The target is a bacterial PadR family transcriptional regulator.

Target sequence: MPKKKTEQGPLTPAVLHILLALSTGERHGYGIMKQVEADSQGKTKMGPGTLYGSMGRMMEAGLIRESDKRVDPGMDDERRIYYELTGAGRAALEAELQRYRGVVAVAEGRTAYGH

Starting minibinder: MKKKLKLLEGFNEIFMELIEAMKDLAEGKITPEEFIEKIKEKLKDYKEEMLELAEETNDPEDRERIKRRIRLGIDFFKHIKEKIKEENEEEKKQ

In silico complex, binder last:
């Protein structure tokens, strides 16, 4: 009996890593970029274009949102914008992790037979 | 519908101008300081135009979407500005 309905297919690597970076709390864009690099031990470096392009699509999809609602477009403000997961974003991350868990379980079952 | 297309076109226009400025910087036609000032100018123009669009929108949900796009664009420009400053300082140390 399925516990979850997946509303979308596999996440892109960029989306997955952004969700992971935000899974422990809100971060500003530079912080997300650094956390993505840390989470992949330097193997994934996300440029600002990919980061903000993905974030825009994720906000439209309802996966992330701004944490600080005080940023006003009419203000010349030096403050950073922080982002956080929504409930839908956390659910999307959990679904993707379950997908990988299933793949790992299949692979491990095969290697157990081999040795 | 017309307002959503206008917002998308405005974002694309500003993005293309950023790319052109990055080419000018790479070709040595402008200094990093001149690039940063150009980004500040374009960010100001972007904010003014998109704020006007937001004020013309009657639907509160659409207005909030426009404001979010404006804020995302501002954050993108700030991030690019910071990255260029960091790269320029590293090159000066070499």
């Amino acid at each position: 009996m399925p516990k979850k309905k997946t509303e979308q297919g596999p996440l892109t690597p960029a989306v997955l890593h952004i969700l992971l970076a935000l899974s422990t709390g809100e971060r500003h864009g530079y912080g997300i970029m650094k956390q993505v690099e840390a989470d992949s031990q330097g193997k994934t470096k996300m440029g600002p274009g990919t980061l903000y392009g993905s974030m825009g699509r994720m906000m439209e999809a309802g996966l992330i949102r701004e944490s600080d609602k005080r940023v006003d477009p009419g203000m010349d403000d030096e403050r950073r914008i922080y982002y956080e997961l929504t409930g839908a974003g956390r659910a999307a991350l959990e679904a993707e992790l379950q997908r990988y868990r299933g793949v790992v379980a299949v692979a491990e079952g095969r290697t157990a037979y081999g040795h | 519908m017309k307002k959503k297309l206008k917002l998308l076109e405005g974002f694309n226009e500003i993005f293309m101008e950023l790319i052109e400025a990055m080419k000018d910087l790479a070709e040595g036609k402008i200094t990093p300081e001149e690039f940063i000032e150009k980004i500040k100018e374009k960010l100001k123009d972007y904010k003014e135009e998109m704020l006007e669009l937001a004020e013309e929108t009657n639907d509160p949900e659409d207005r909030e979407r426009i404001k979010r796009r404006i804020r995302l664009g501002i954050d993108f420009f700030k991030h690019i500005k910071e990255k260029i400053k960091e790269e320029n300082e590293e090159e000066k140390k070499q």

Every structure and every shift in binding described here is a computed prediction, unconfirmed by measurement.

## Mutant 1

Once Ile70Phe/Arg71Tyr is in the binder, predicted affinity is lower. Ile70 makes no lasting target contact, but Arg71 lies against target Ile81 and forms a salt bridge with target Glu66. Losing that charge pair is the likelier cause, though the mutant cannot be placed reliably on the target.

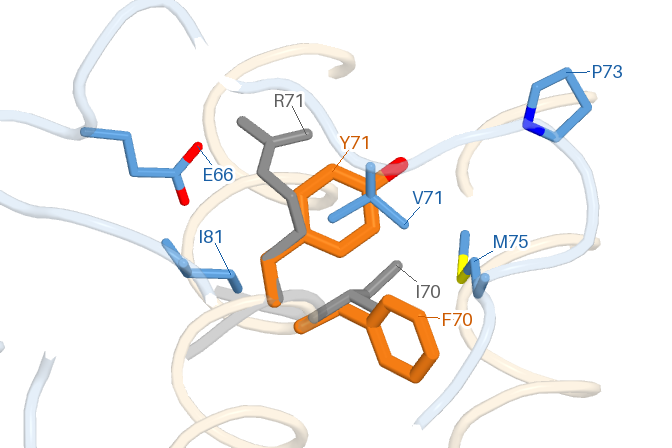
Ile70Phe/Arg71Tyr, with old side chains gray, new ones orange, and target residues, including Glu66 and Ile81, blue. Dashes in these pictures mark polar contacts in a single prediction; some don't hold up in repeat predictions, and the text doesn't count them.

## Mutant 2

Arg71Lys/Phe76Leu is predicted to be affinity-reducing. Lysine keeps the charge but lacks arginine's broad guanidinium group, while leucine removes the ring resting on target Pro48 and Tyr52. Either could matter, and there is no trustworthy complex to inspect.

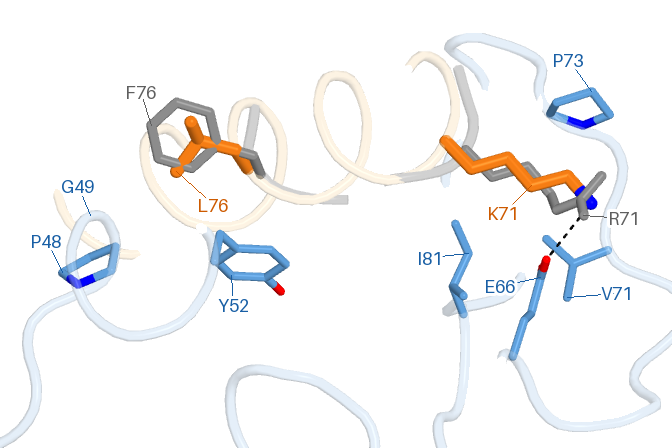
Arg71Lys/Phe76Leu with target Pro48, Tyr52, Glu66 and Ile81.

## Mutant 3

For Leu72Tyr, the model gives impaired binding. Binder Leu72 nestles against target Tyr52 and Tyr83. A larger, hydroxyl-tipped ring probably fits this nonpolar contact poorly, although the mutant's placement is uncertain.

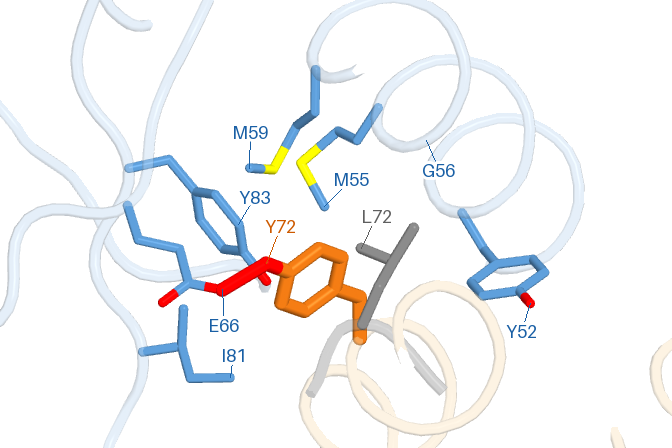
Leu72Tyr with target Tyr52, Met59 and Tyr83.

## Mutant 4

With Arg71Met in place, affinity is expected to fall, and no clear binding mode emerges. Methionine is long enough to offer packing but cannot pair with target Glu66, which suggests that packing alone is insufficient here.

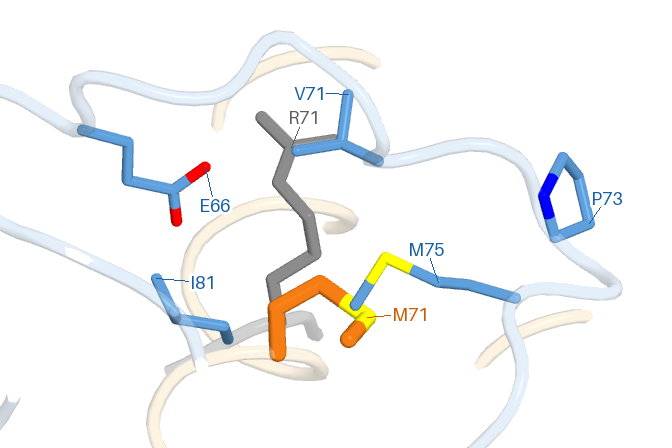
Arg71Met with target Glu66 and Ile81.

## Mutant 5

His79Thr/Glu82Asp is computed to enhance affinity and becomes the working design. Binder His79 leans on target Tyr30, Met33, Pro48 and Tyr52; the smaller threonine keeps the tyrosines and adds a hydrogen bond to Tyr52. Where Glu82 only grazes target Arg80, Asp82 forms a salt bridge with it and meets target Tyr30, as binder Lys83 and Glu86 now do. Shorter side chains may let the helix sit closer, but their contributions cannot be separated.

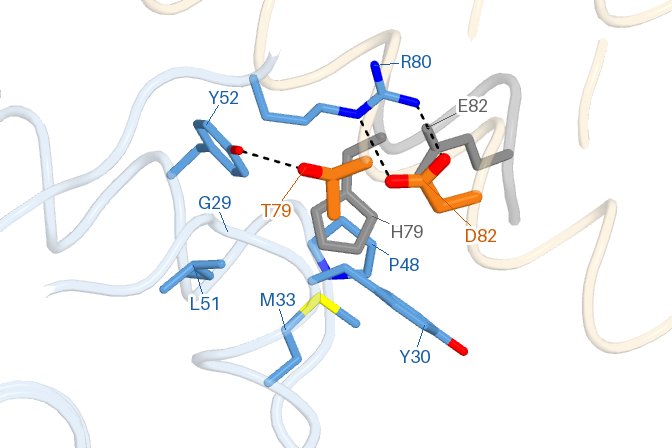
His79Thr/Glu82Asp with target Tyr30, Tyr52 and Arg80.

## Mutant 6

The model returns improved binding for Arg69Tyr/Ile74Glu/Asp75Ser, and all three replacements carry forward. Binder Arg69 has by now lost its initial salt bridge to target Glu60, whereas Tyr69 lies against that glutamate and hydrogen-bonds to it. Glu74 gives up isoleucine's contact with target Met75. Ser75 preserves aspartate's hydrogen bonds to target Tyr52 and Tyr83, perhaps sparing the cost of burying a charge. On the binder's first helix, Phe11 and Phe15 now reach target Tyr52 and Gly49, respectively. No single replacement can claim the gain.

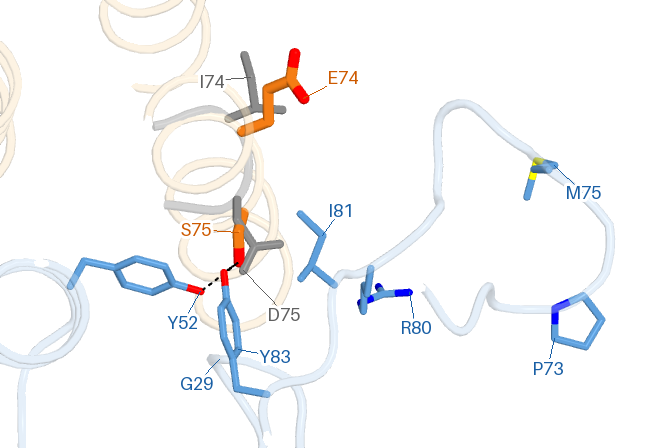
Ile74Glu/Asp75Ser with target Tyr52, Met75 and Tyr83.

## Mutant 7

Once Leu72Asn is introduced, predicted affinity is far lower, with no dependable bound structure. Asparagine is close to leucine in size but polar, so target Tyr52 and Tyr83 seem to need a hydrophobic partner here.

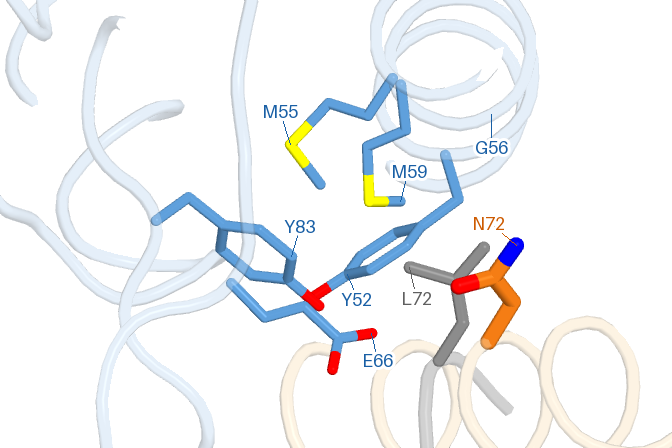
Leu72Asn with target Tyr52, Met59 and Tyr83.

## Mutant 8

The prediction marks Arg65Asn/Arg71Gln as strongly affinity-reducing. These binder arginines pair with target Glu60 and Glu66, respectively. The mutant's position is unresolved, but neutral amides can supply neither salt bridge, a plausible reason for the large loss.

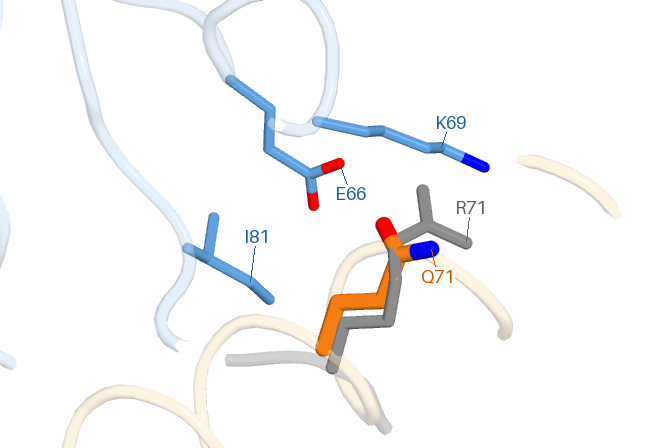
Arg71Gln, laid onto the earlier design's pose, with target Glu66, Lys69 and Ile81.

## Mutant 9

Modelled binding is impaired by Phe11Ala/Arg71Tyr/Glu86Ile. Ala11 no longer reaches target Tyr52. Tyr71 still touches target Glu66 and Ile81, without the salt bridge. Ile86 stays against target Tyr30 but loses glutamate's hydrogen bond to it and salt bridge to target Lys34. Each replacement surrenders something, so the cause is ambiguous.

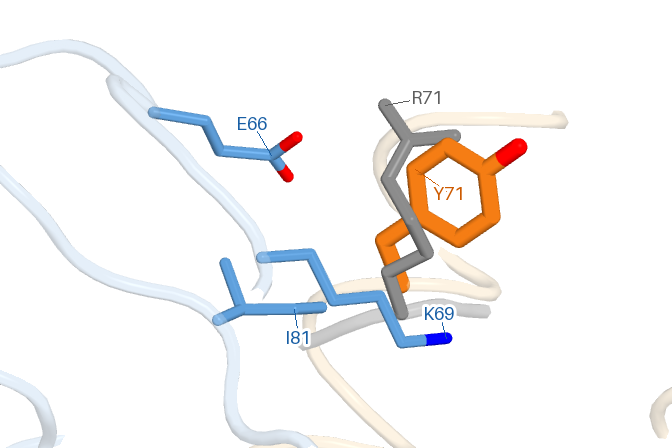
Arg71Tyr with target Glu66, Lys69 and Ile81.

## Mutant 10

With Ser75Tyr/Lys78Ser, expected affinity drops sharply. Binder Ser75 is tucked against target Tyr52 and Ile81, while Lys78 hydrogen-bonds to the backbone of target Arg79. I suspect tyrosine is too bulky for serine's space, but no convincing complex is available, and losing the lysine may also hurt.

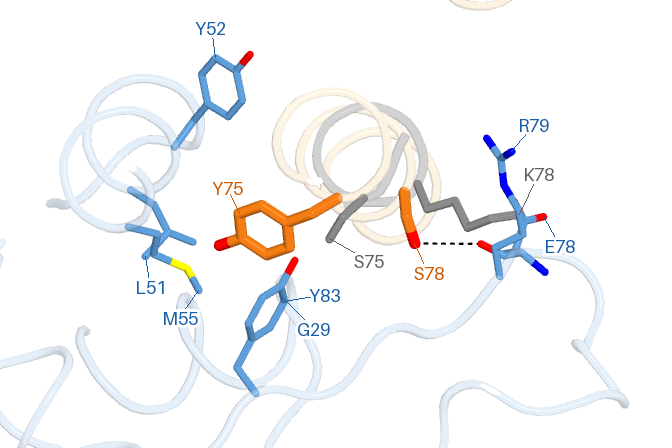
Ser75Tyr/Lys78Ser with target Tyr52, Arg79 and Tyr83.

## Mutant 11

Phe15His/Glu86Tyr is predicted to be roughly affinity-neutral and is not kept. His15 retains the contact with target Gly49 and adds a hydrogen bond to its backbone. Tyr86 remains on target Tyr30, trading glutamate's polar interactions for contact with target Met75. Either both positions are tolerant or the effects cancel.

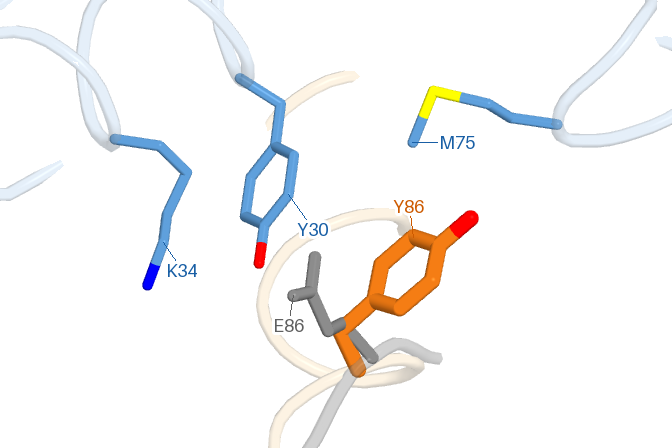
Glu86Tyr with target Tyr30, Lys34 and Met75.

## Mutant 12

For Phe76Val, the model gives weaker binding. The binder's phenylalanine spans target Pro48 and Tyr52, whereas valine reaches only Tyr52, and binder Ser75 slips off target Ile81. The ring's reach appears useful in this setting.

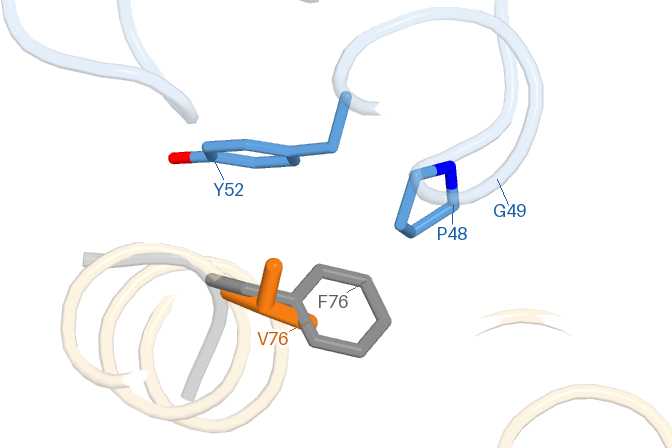
Phe76Val with target Pro48, Gly49 and Tyr52.

## Mutant 13

Once Leu8Ile/Ser75Thr/Phe76Val is in the sequence, predicted affinity is about unchanged, so the working design stands. Ile8 loses a marginal contact with target Glu60, Thr75 hydrogen-bonds to target Tyr83 but no longer Tyr52, and Val76 again misses target Pro48. New contacts, including binder Phe11 on target Gly53 and binder Leu72 on target Met55, may compensate, but do not clearly explain why valine is now tolerated.

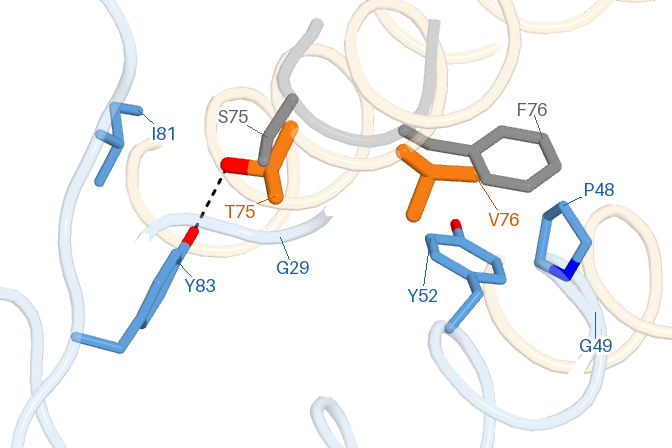
Ser75Thr/Phe76Val with target Pro48, Tyr52 and Tyr83.

## Mutant 14

Phe15Leu is computed to be affinity-enhancing and joins the working design. Phenylalanine sits on target Gly49; leucine instead meets target Tyr52, and binder Ile19 takes over at Gly49. Binder Thr79 also gains a hydrogen bond to the backbone of target Tyr30. The smaller residue seems to improve the overall fit, despite some lost packing on target Arg80 and Ile81.

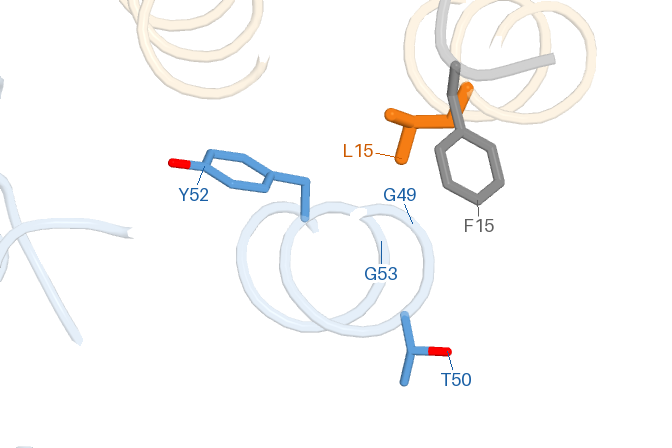
Phe15Leu with target Gly49 and Tyr52.

## Mutant 15

The model reports severely impaired binding for Phe11Leu/Leu72Glu, with no well-defined complex. Binder Phe11 touches target Tyr52, and Leu72 now sits among target Tyr52, Met59 and Tyr83. Burying a carboxylate there is probably costly, in line with the asparagine result, though Phe11Leu may contribute.

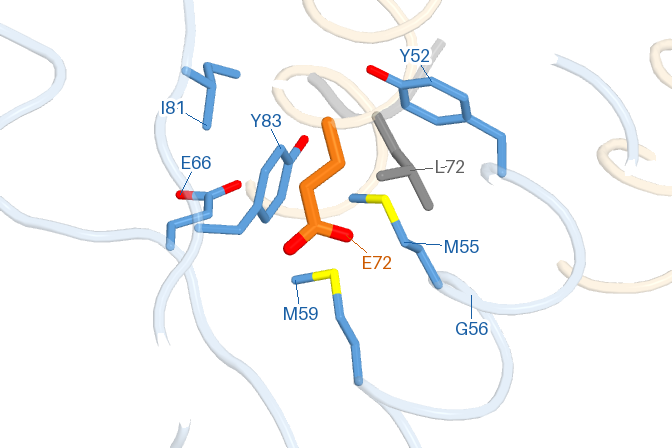
Leu72Glu, laid onto the earlier design's pose, with target Tyr52, Met59 and Tyr83.

## Mutant 16

With Arg65Met, affinity is predicted to be lower. Methionine forfeits the salt bridge to target Glu60 and finds no stable partner. Binder Lys4 pairs with Glu60 instead, apparently without making up the loss.

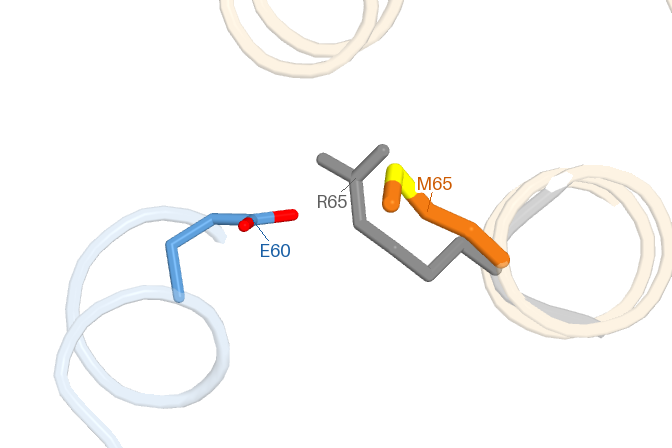
Arg65Met with target Glu60.

## What the target wants

The best design carries Phe15Leu/Arg69Tyr/Ile74Glu/Asp75Ser/His79Thr/Glu82Asp and is predicted to bind far better than the starting one.

Final sequence: MKKKLKLLEGFNEILMELIEAMKDLAEGKITPEEFIEKIKEKLKDYKEEMLELAEETNDPEDRERIKRYIRLGESFFKTIKDKIKEENEEEKKQ

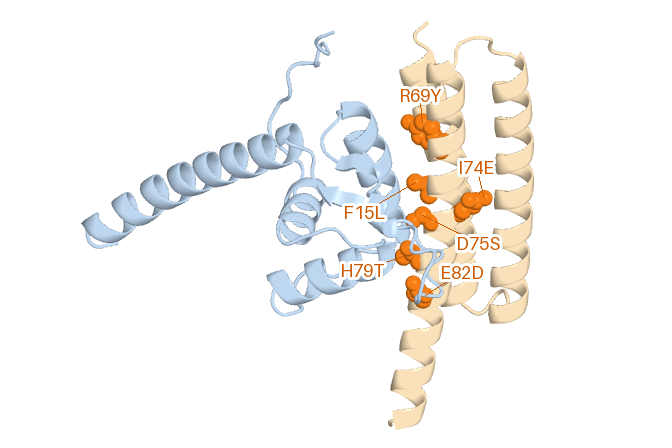
The final complex, with the target pale blue, the binder pale orange, and side chains that differ from the start as orange spheres.

The predictions favor an interface built around target Tyr52, carried by the binder's third helix and supported by its first. Binder Phe11, Leu15, Leu72 and Phe76 provide the nonpolar surface around that ring, while small hydroxyl-bearing residues, Ser75 and Thr79, hydrogen-bond to it.

Around this centre they favor complementary charges: binder Arg65, Arg71 and Asp82 opposite target Glu60, Glu66 and Arg80, respectively, with binder Tyr69 also engaging Glu60. The support for positions 69, 75, 79 and 82 comes only from combined replacements.

They argue against removing either arginine, putting a polar or bulkier residue at 72, shrinking Phe76 to valine on its own and, less certainly, placing a large ring at 75.